Antibody Fv variants against a four helix bundle protein

A histidine in a loop between two helices, followed directly by two glutamates, marked the site on the target, a four helix bundle protein from the Bacteroidota/Chlorobiota group. Every structure here was modelled, and each effect on binding was a computational judgement drawn from the predicted interface, not a measurement.

Target sequence: MHKVENLKIWTKSIALTKAVYLLIASLPKDEKFGLTSQIKRSAVSIPSNIAEGAGRNSNKEFKHFLSIANGSNYELHTQLLLLIELNLIHEEKVQPIIEQCIEIQKMNYVFQQKL

Starting Fv: VH: EVQLVESGGGLVQPGGSLRLSCAASGFDLGDHKMNWVRQAPGKGLEWVGEIRSRLRGGTTHYAESVKGRFTISRDDSKNSLYLQMNSLKTEDTAVYYCARLGAGEIDENGEFYGVSPWGQGTTVTVSS VL: DIVMTQTPLSLSVTPGQPASISCKSSQSLVVGGDYIALNWVLQKPGQSPQRLIYEASKRASGVPDRFSGSGSGTDFTLKISRVEAEDVGVYYCMQNYDLYTFGQGTKLEIK

Backbone model:
Amino acid sequence: MHKVENLKIWTKSIALTKAVYLLIASLPKDEKFGLTSQIKRSAVSIPSNIAEGAGRNSNKEFKHFLSIANGSNYELHTQLLLLIELNLIHEEKVQPIIEQCIEIQKMNYVFQQKL
Amino acid sequence: EVQLVESGGGLVQPGGSLRLSCAASGFDLGDHKMNWVRQAPGKGLEWVGEIRSRLRGGTTHYAESVKGRFTISRDDSKNSLYLQMNSLKTEDTAVYYCARLGAGEIDENGEFYGVSPWGQGTTVTVSS
Amino acid sequence: DIVMTQTPLSLSVTPGQPASISCKSSQSLVVGGDYIALNWVLQKPGQSPQRLIYEASKRASGVPDRFSGSGSGTDFTLKISRVEAEDVGVYYCMQNYDLYTFGQGTKLEIK
């Protein structure tokens, strides 16, 4: 088993989730928010799956949950792009969060190869 | 140790062409929106144009003063940004910077920090 | 195009004294109710430009707390509470509401 507090992909995904929650808090109240609920779910799923994988008994199981976490990351990435494309949030506010998604995607992939 | 290094500046006659390069290190250039900014001698900063990230389709936009004459491109294999300048005019004389004008990185609290990198600039002189 | 107008264009300040620079935009820079697309950039002599302030009031990493930004809508202010010798340079406001536009610059000098 691995301690999650020592995993950079986990600590960065916690920071990513915080950034996502701060971002969507800036949405106008009068917007339809089905997308907001999906964004929150995807963001939280990333660190949750990393932590679950770290708690499993084998590197094969850990790799499986890391793969699920990255799937949620790509989903979040797409949903953040929709915020820009639908003109719901200015791209300069969203883009740094998308870049953090990309960084975690790359780090997660590299970490999986070491298992 | 994010760095941007411009090159390719020089002396050129009006109507001529020049291609500027910007080599990026410490980050993947294609993950970011990148910009060219210029500064004429004794003058202020002027935005020239942008190229969007790969995810945003790598689309380009230009200041009206250069539209139709300048073209921005990116080569991901070399992690390099380019500015092709055609039909040069004397008013294009400037130091040209490549820059990442976005907000920077996210800290452990999910808040933005850091400065966006600018290169050191390369000088273009358009003179008869 | 969004026009950015700075005043003053030149400022001469005794060390330790405050300085204030104004920036006005030709249209509101507020997006989505709470994002303010206004930045302050400093170019020190012989150096490349660097960002000081983003979102009108947020300091970039490594920027001393003597720098503060304020304003919303079309009127923005950069303040330096106590000017130091290292603060010499040209200060630009920059909008990122639609593409990018710089103000004319304000040259800060030490008396």

Binder residues are labelled HC (heavy chain) or LC (light chain), and unlabelled residues belong to the target. Numbering is sequential along each chain. At the start, the LC loops surrounded His90, while HC Lys33, HC Arg52 and HC Arg56 faced the acidic patch of Glu85, Glu91 and Glu92. Each design was made from the best so far, the incumbent, and compared with it.

(1) HC E108P, in CDR-H3, was predicted to be tolerated, and the start remained the incumbent. Glutamate and proline both hydrogen-bonded to Lys18 through their backbone, suggesting that the acidic side chain contributed little.

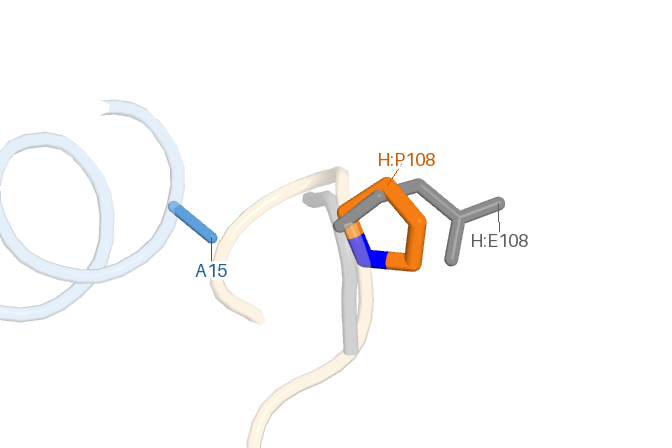
HC E108P near target Ala15, with the old side chain in gray, the new one in orange and the target in blue. Each close-up shows one of several predicted models, with close polar atoms joined by dashes; some don't hold up in repeat predictions, and the text doesn't count them.

(2) HC G110S/LC G32E left predicted binding about level and was not kept. In CDR-H3, where glycine had only grazed the helix, HC Ser110 hydrogen-bonded to the Ala15 backbone and lay against Lys18 and Ala19. In CDR-L1, LC Glu32 exchanged a marginal contact with Ser26 for one with Asn87. The added contacts brought no net benefit, although the two changes could have offset each other.

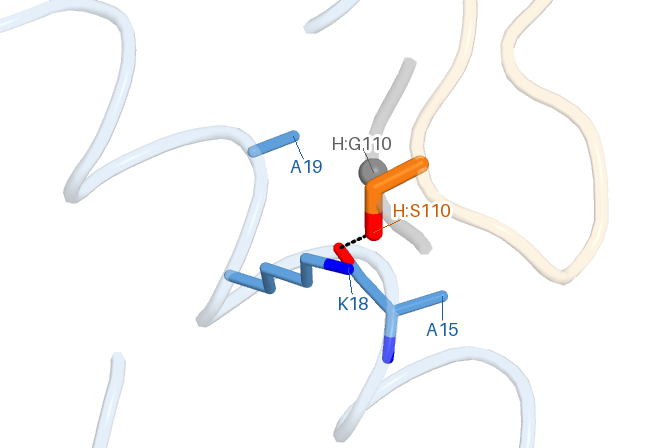
HC G110S with target Ala15, Lys18 and Ala19.

(3) HC L55F, in CDR-H2, was expected to be a stronger binder and became the incumbent. Leucine had rested on His77 and Leu81. Phenylalanine kept Leu81, left His77 and reached Gln95, Ile98 and Ile102. The larger ring probably covered this mostly hydrophobic surface between helices more fully.

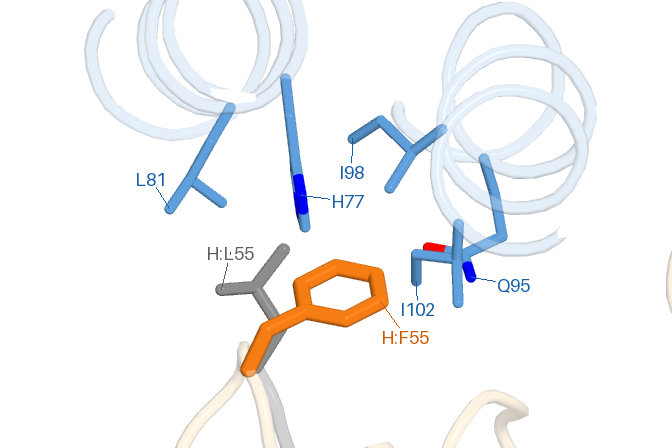
HC L55F with target His77, Leu81, Gln95, Ile98 and Ile102.

(4) HC D31L, in CDR-H1, was about equal by the score and was set aside. Leucine preserved the packing against Ile102 and made a backbone hydrogen bond to Gln95, but could not replace the aspartate's salt bridge to Lys106. HC Asp28 also lost its bridge to Lys106, and HC Phe55 parted from Gln95 and Ile98. Charge pairing with Lys106 thus appeared replaceable.

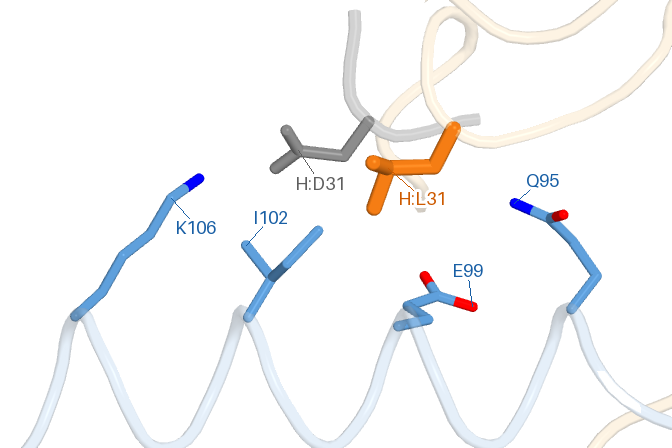
HC D31L with target Gln95, Glu99, Ile102 and Lys106.

(5) LC G32P was predicted to be advantageous and was carried forward. Neither residue touched the target consistently, and HC Phe55 lost its contact with Gln95, so the contacts did not explain the gain. Proline restricts the backbone and may have steadied CDR-L1 as the loop then stood.

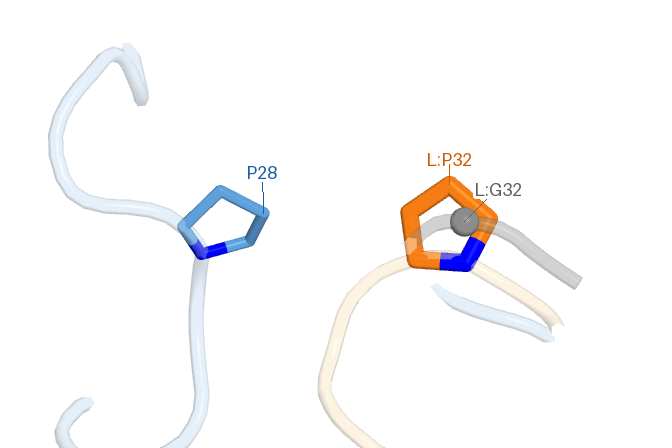
LC G32P near target Pro28.

(6) HC F112Y, in CDR-H3, gave a comparable predicted binder, and the incumbent stood. Both rings lay against Lys93, Pro96 and Ile97. Tyrosine added a hydrogen bond to the Lys93 backbone, which perhaps only repaid the cost of removing its hydroxyl from water.

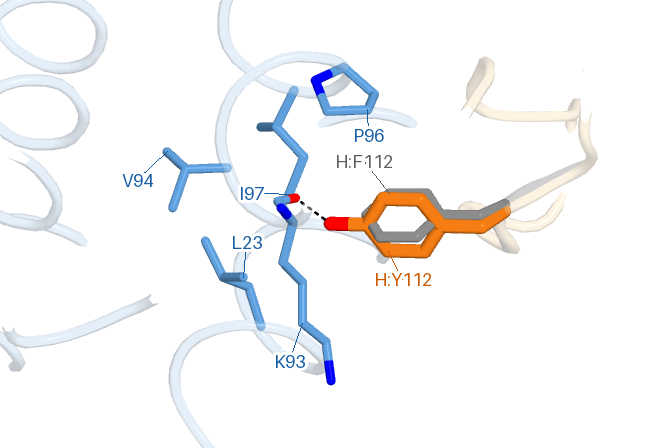
HC F112Y with target Lys93, Pro96 and Ile97.

(7) HC R52K/LC V31G was superior by the score, and both changes were kept. In the incumbent, HC Arg52 no longer held its initial salt bridge to Glu91, and lysine restored it. LC Gly31 gave up the valine's packing against His90, and LC Asn96 lost its backbone hydrogen bond to that histidine, but LC Pro32 settled onto Asn87, Leu88 and Ile89. Better charge pairing, a closer fit of CDR-L1 or both could have been responsible, as neither change was tested alone.

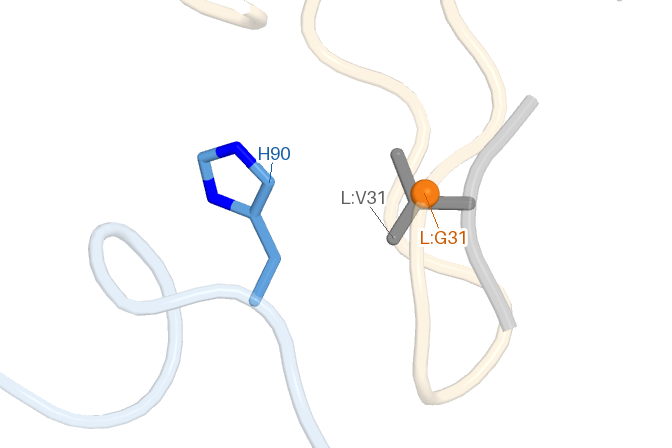
LC V31G with target His90.

(8) The reversion LC P32G was predicted to be neutral, so proline stayed. Glycine lost the packing along Asn87 to His90 but kept the backbone-to-backbone hydrogen bond with His90, and LC Tyr97 gained packing against that residue. With glycine now at LC position 31, the main chain seemed to matter more than the proline ring.

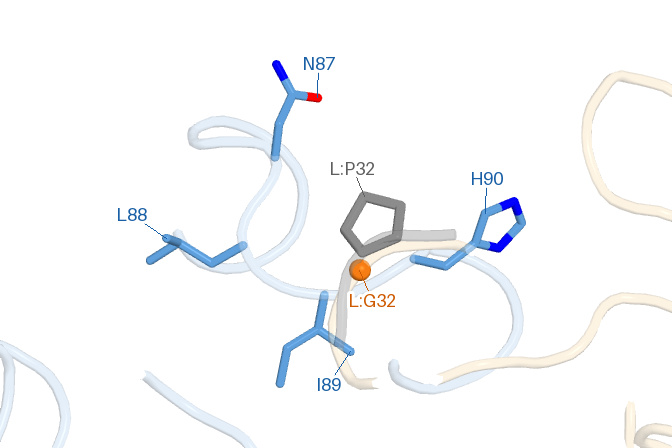
LC P32G with target Asn87, Leu88, Ile89 and His90.

(9) HC S53R, in CDR-H2, was expected to be a weaker binder and was dropped. Serine had made no lasting contact, whereas arginine formed a salt bridge with Glu99 and both packed against and hydrogen-bonded to Gln95. However, HC Lys33 lost its bridge to Glu91, HC Ile106 left Ala15, and HC Phe112 left Ile97. A long cation in an already basic region may have displaced interactions worth more than its own.

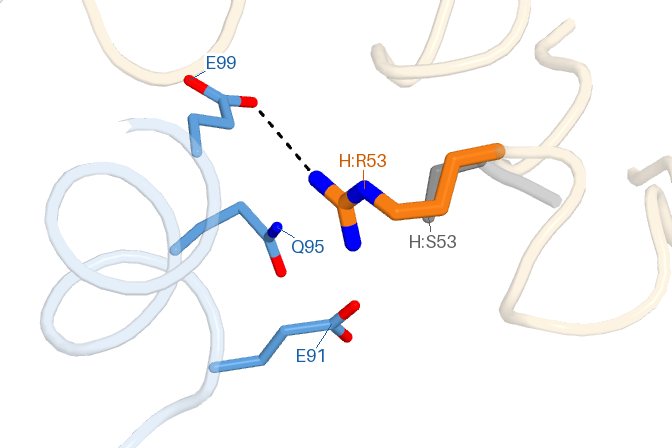
HC S53R with target Glu91, Gln95 and Glu99.

(10) LC P32L was predicted to be tolerated but did not displace the incumbent. Leucine retained the main-chain bond with His90 and the packing against Asn87, Ile89 and His90. It lost contact with Leu88, as did the backbone of LC Gly33. Side-chain identity again appeared secondary at LC position 32.

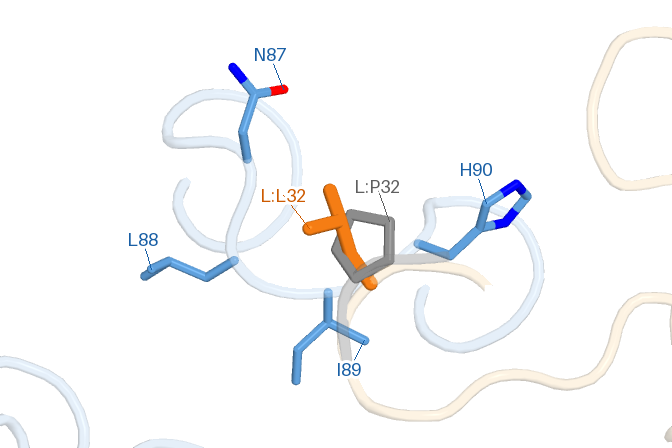
LC P32L with target Asn87, Leu88, Ile89 and His90.

(11) HC E108Q made little difference to expected binding and was not retained. Glutamine kept the backbone hydrogen bond to Lys18, as proline had, consistent with a contact that needed no negative charge.

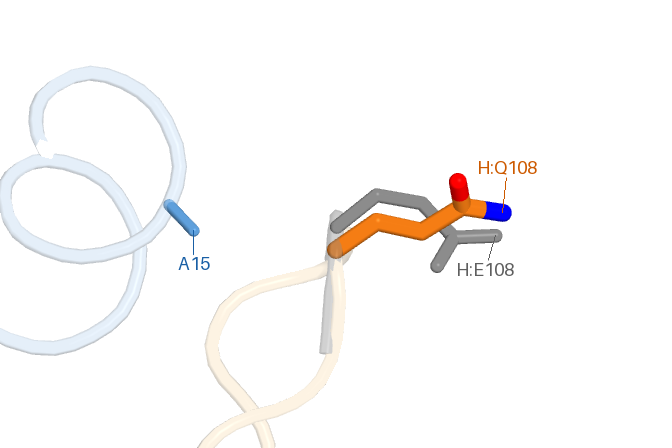
HC E108Q near target Ala15.

(12) HC F112Y, repeated on the newer incumbent, was again level by the score, and phenylalanine stayed. Tyrosine bonded to the Lys93 backbone and kept Pro96 but lost Ile97. HC Ala103 also withdrew from Pro96, and HC Ile106 from Ile97 and Gln100, so looser CDR-H3 packing may have cancelled the polar gain.

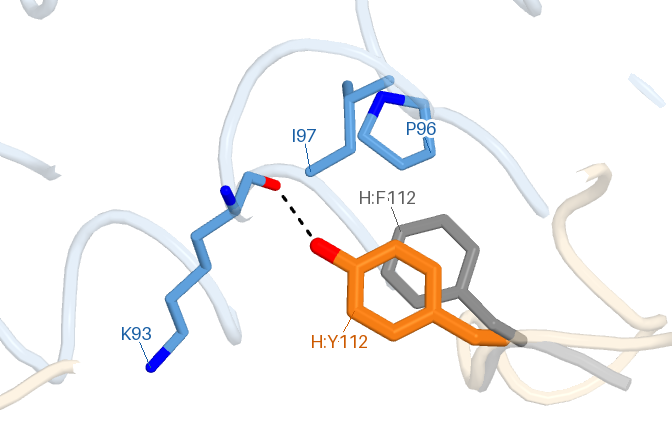
HC F112Y with target Lys93, Pro96 and Ile97.

(13) With HC I106Y, in CDR-H3, predicted binding was essentially unchanged, and isoleucine remained. Tyrosine kept Ala19, Ile97 and Gln100 and traded Ala15 for Pro96, while HC Phe112 lost Ile97. The extra bulk apparently redistributed the packing without improving it.

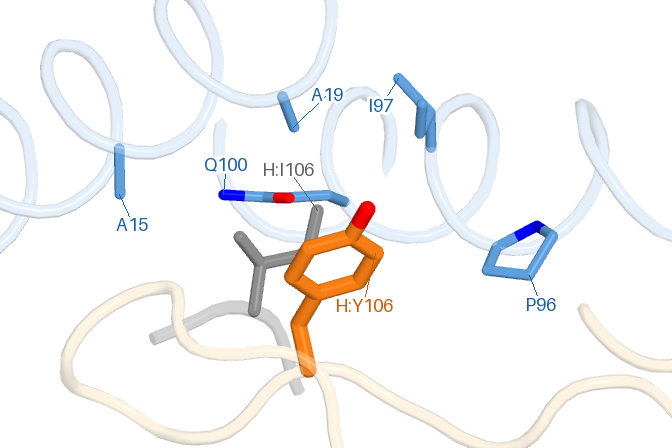
HC I106Y with target Ala15, Ala19, Pro96, Ile97 and Gln100.

(14) HC F112Y/LC G33Y was a poorer predicted binder and was discarded. HC Tyr112 again bonded to the Lys93 backbone and lost Ile97. LC Gly33 had used its main chain to hydrogen-bond to Lys93 and the Leu88 backbone; tyrosine lost both bonds and lay instead against Ser26, Leu27, Pro28 and Leu88. Elsewhere, LC Glu55 gained a salt bridge to Lys93, while HC Ala103 and HC Ile106 lost some of their earlier contacts. Because HC F112Y alone had been neutral on this incumbent, the loss probably came from LC G33Y, by itself or in combination.

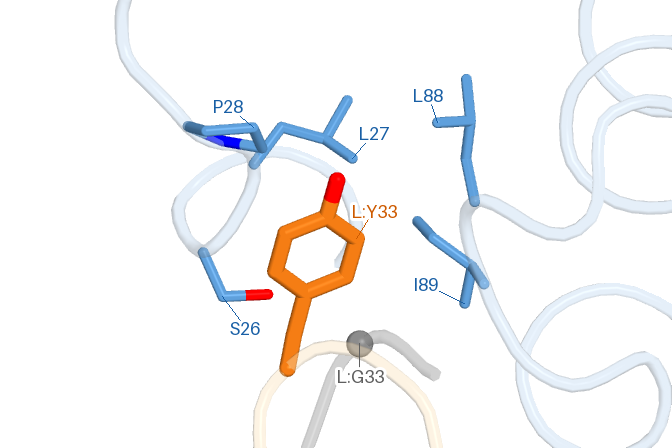
LC G33Y with target Ser26, Leu27, Pro28, Leu88 and Ile89.

The best overall was design 7, which carried HC R52K/L55F and LC V31G/G32P and was a far better predicted binder than the start, with a confidently modelled interface.

Final Fv: VH: EVQLVESGGGLVQPGGSLRLSCAASGFDLGDHKMNWVRQAPGKGLEWVGEIKSRFRGGTTHYAESVKGRFTISRDDSKNSLYLQMNSLKTEDTAVYYCARLGAGEIDENGEFYGVSPWGQGTTVTVSS VL: DIVMTQTPLSLSVTPGQPASISCKSSQSLVGPGDYIALNWVLQKPGQSPQRLIYEASKRASGVPDRFSGSGSGTDFTLKISRVEAEDVGVYYCMQNYDLYTFGQGTKLEIK

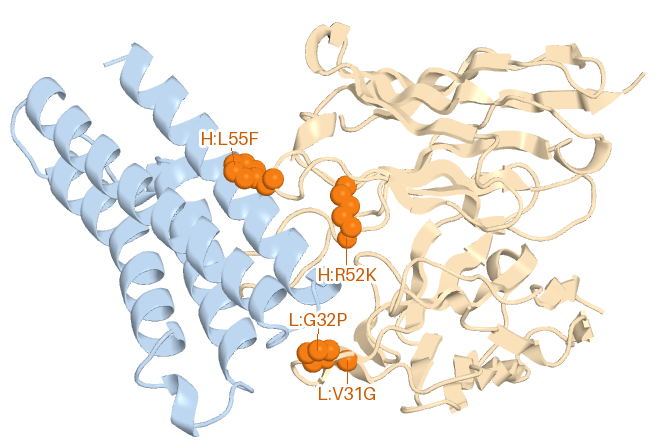
The final complex, with the target in pale blue, the binder in pale orange and side chains that differ from the start as orange spheres.

The predictions favored a binder that met the acidic patch with cations: HC Lys33 on Glu91 and Glu92, HC Lys52 on Glu91, and HC Arg56 on Glu85 and Glu91. They preferred phenylalanine to leucine at HC position 55, where the ring finally lay against His77 and Ile102. Bulky hydrophobic or aromatic residues at HC positions 106 and 112 covered the surface around Pro96 and Ile97, with no advantage for tyrosine. At the His90 loop, the predictions favored a Gly-Pro-Gly stretch at LC positions 31 to 33 that paired backbone to backbone with Leu88 and His90, supported by the ring of LC Tyr35. Within that stretch the proline was replaceable, as were the acids at HC positions 31 and 108. The changes to avoid were arginine at HC position 53 and, probably, a bulky residue at LC position 33, both of which made new contacts in designs that lost established ones.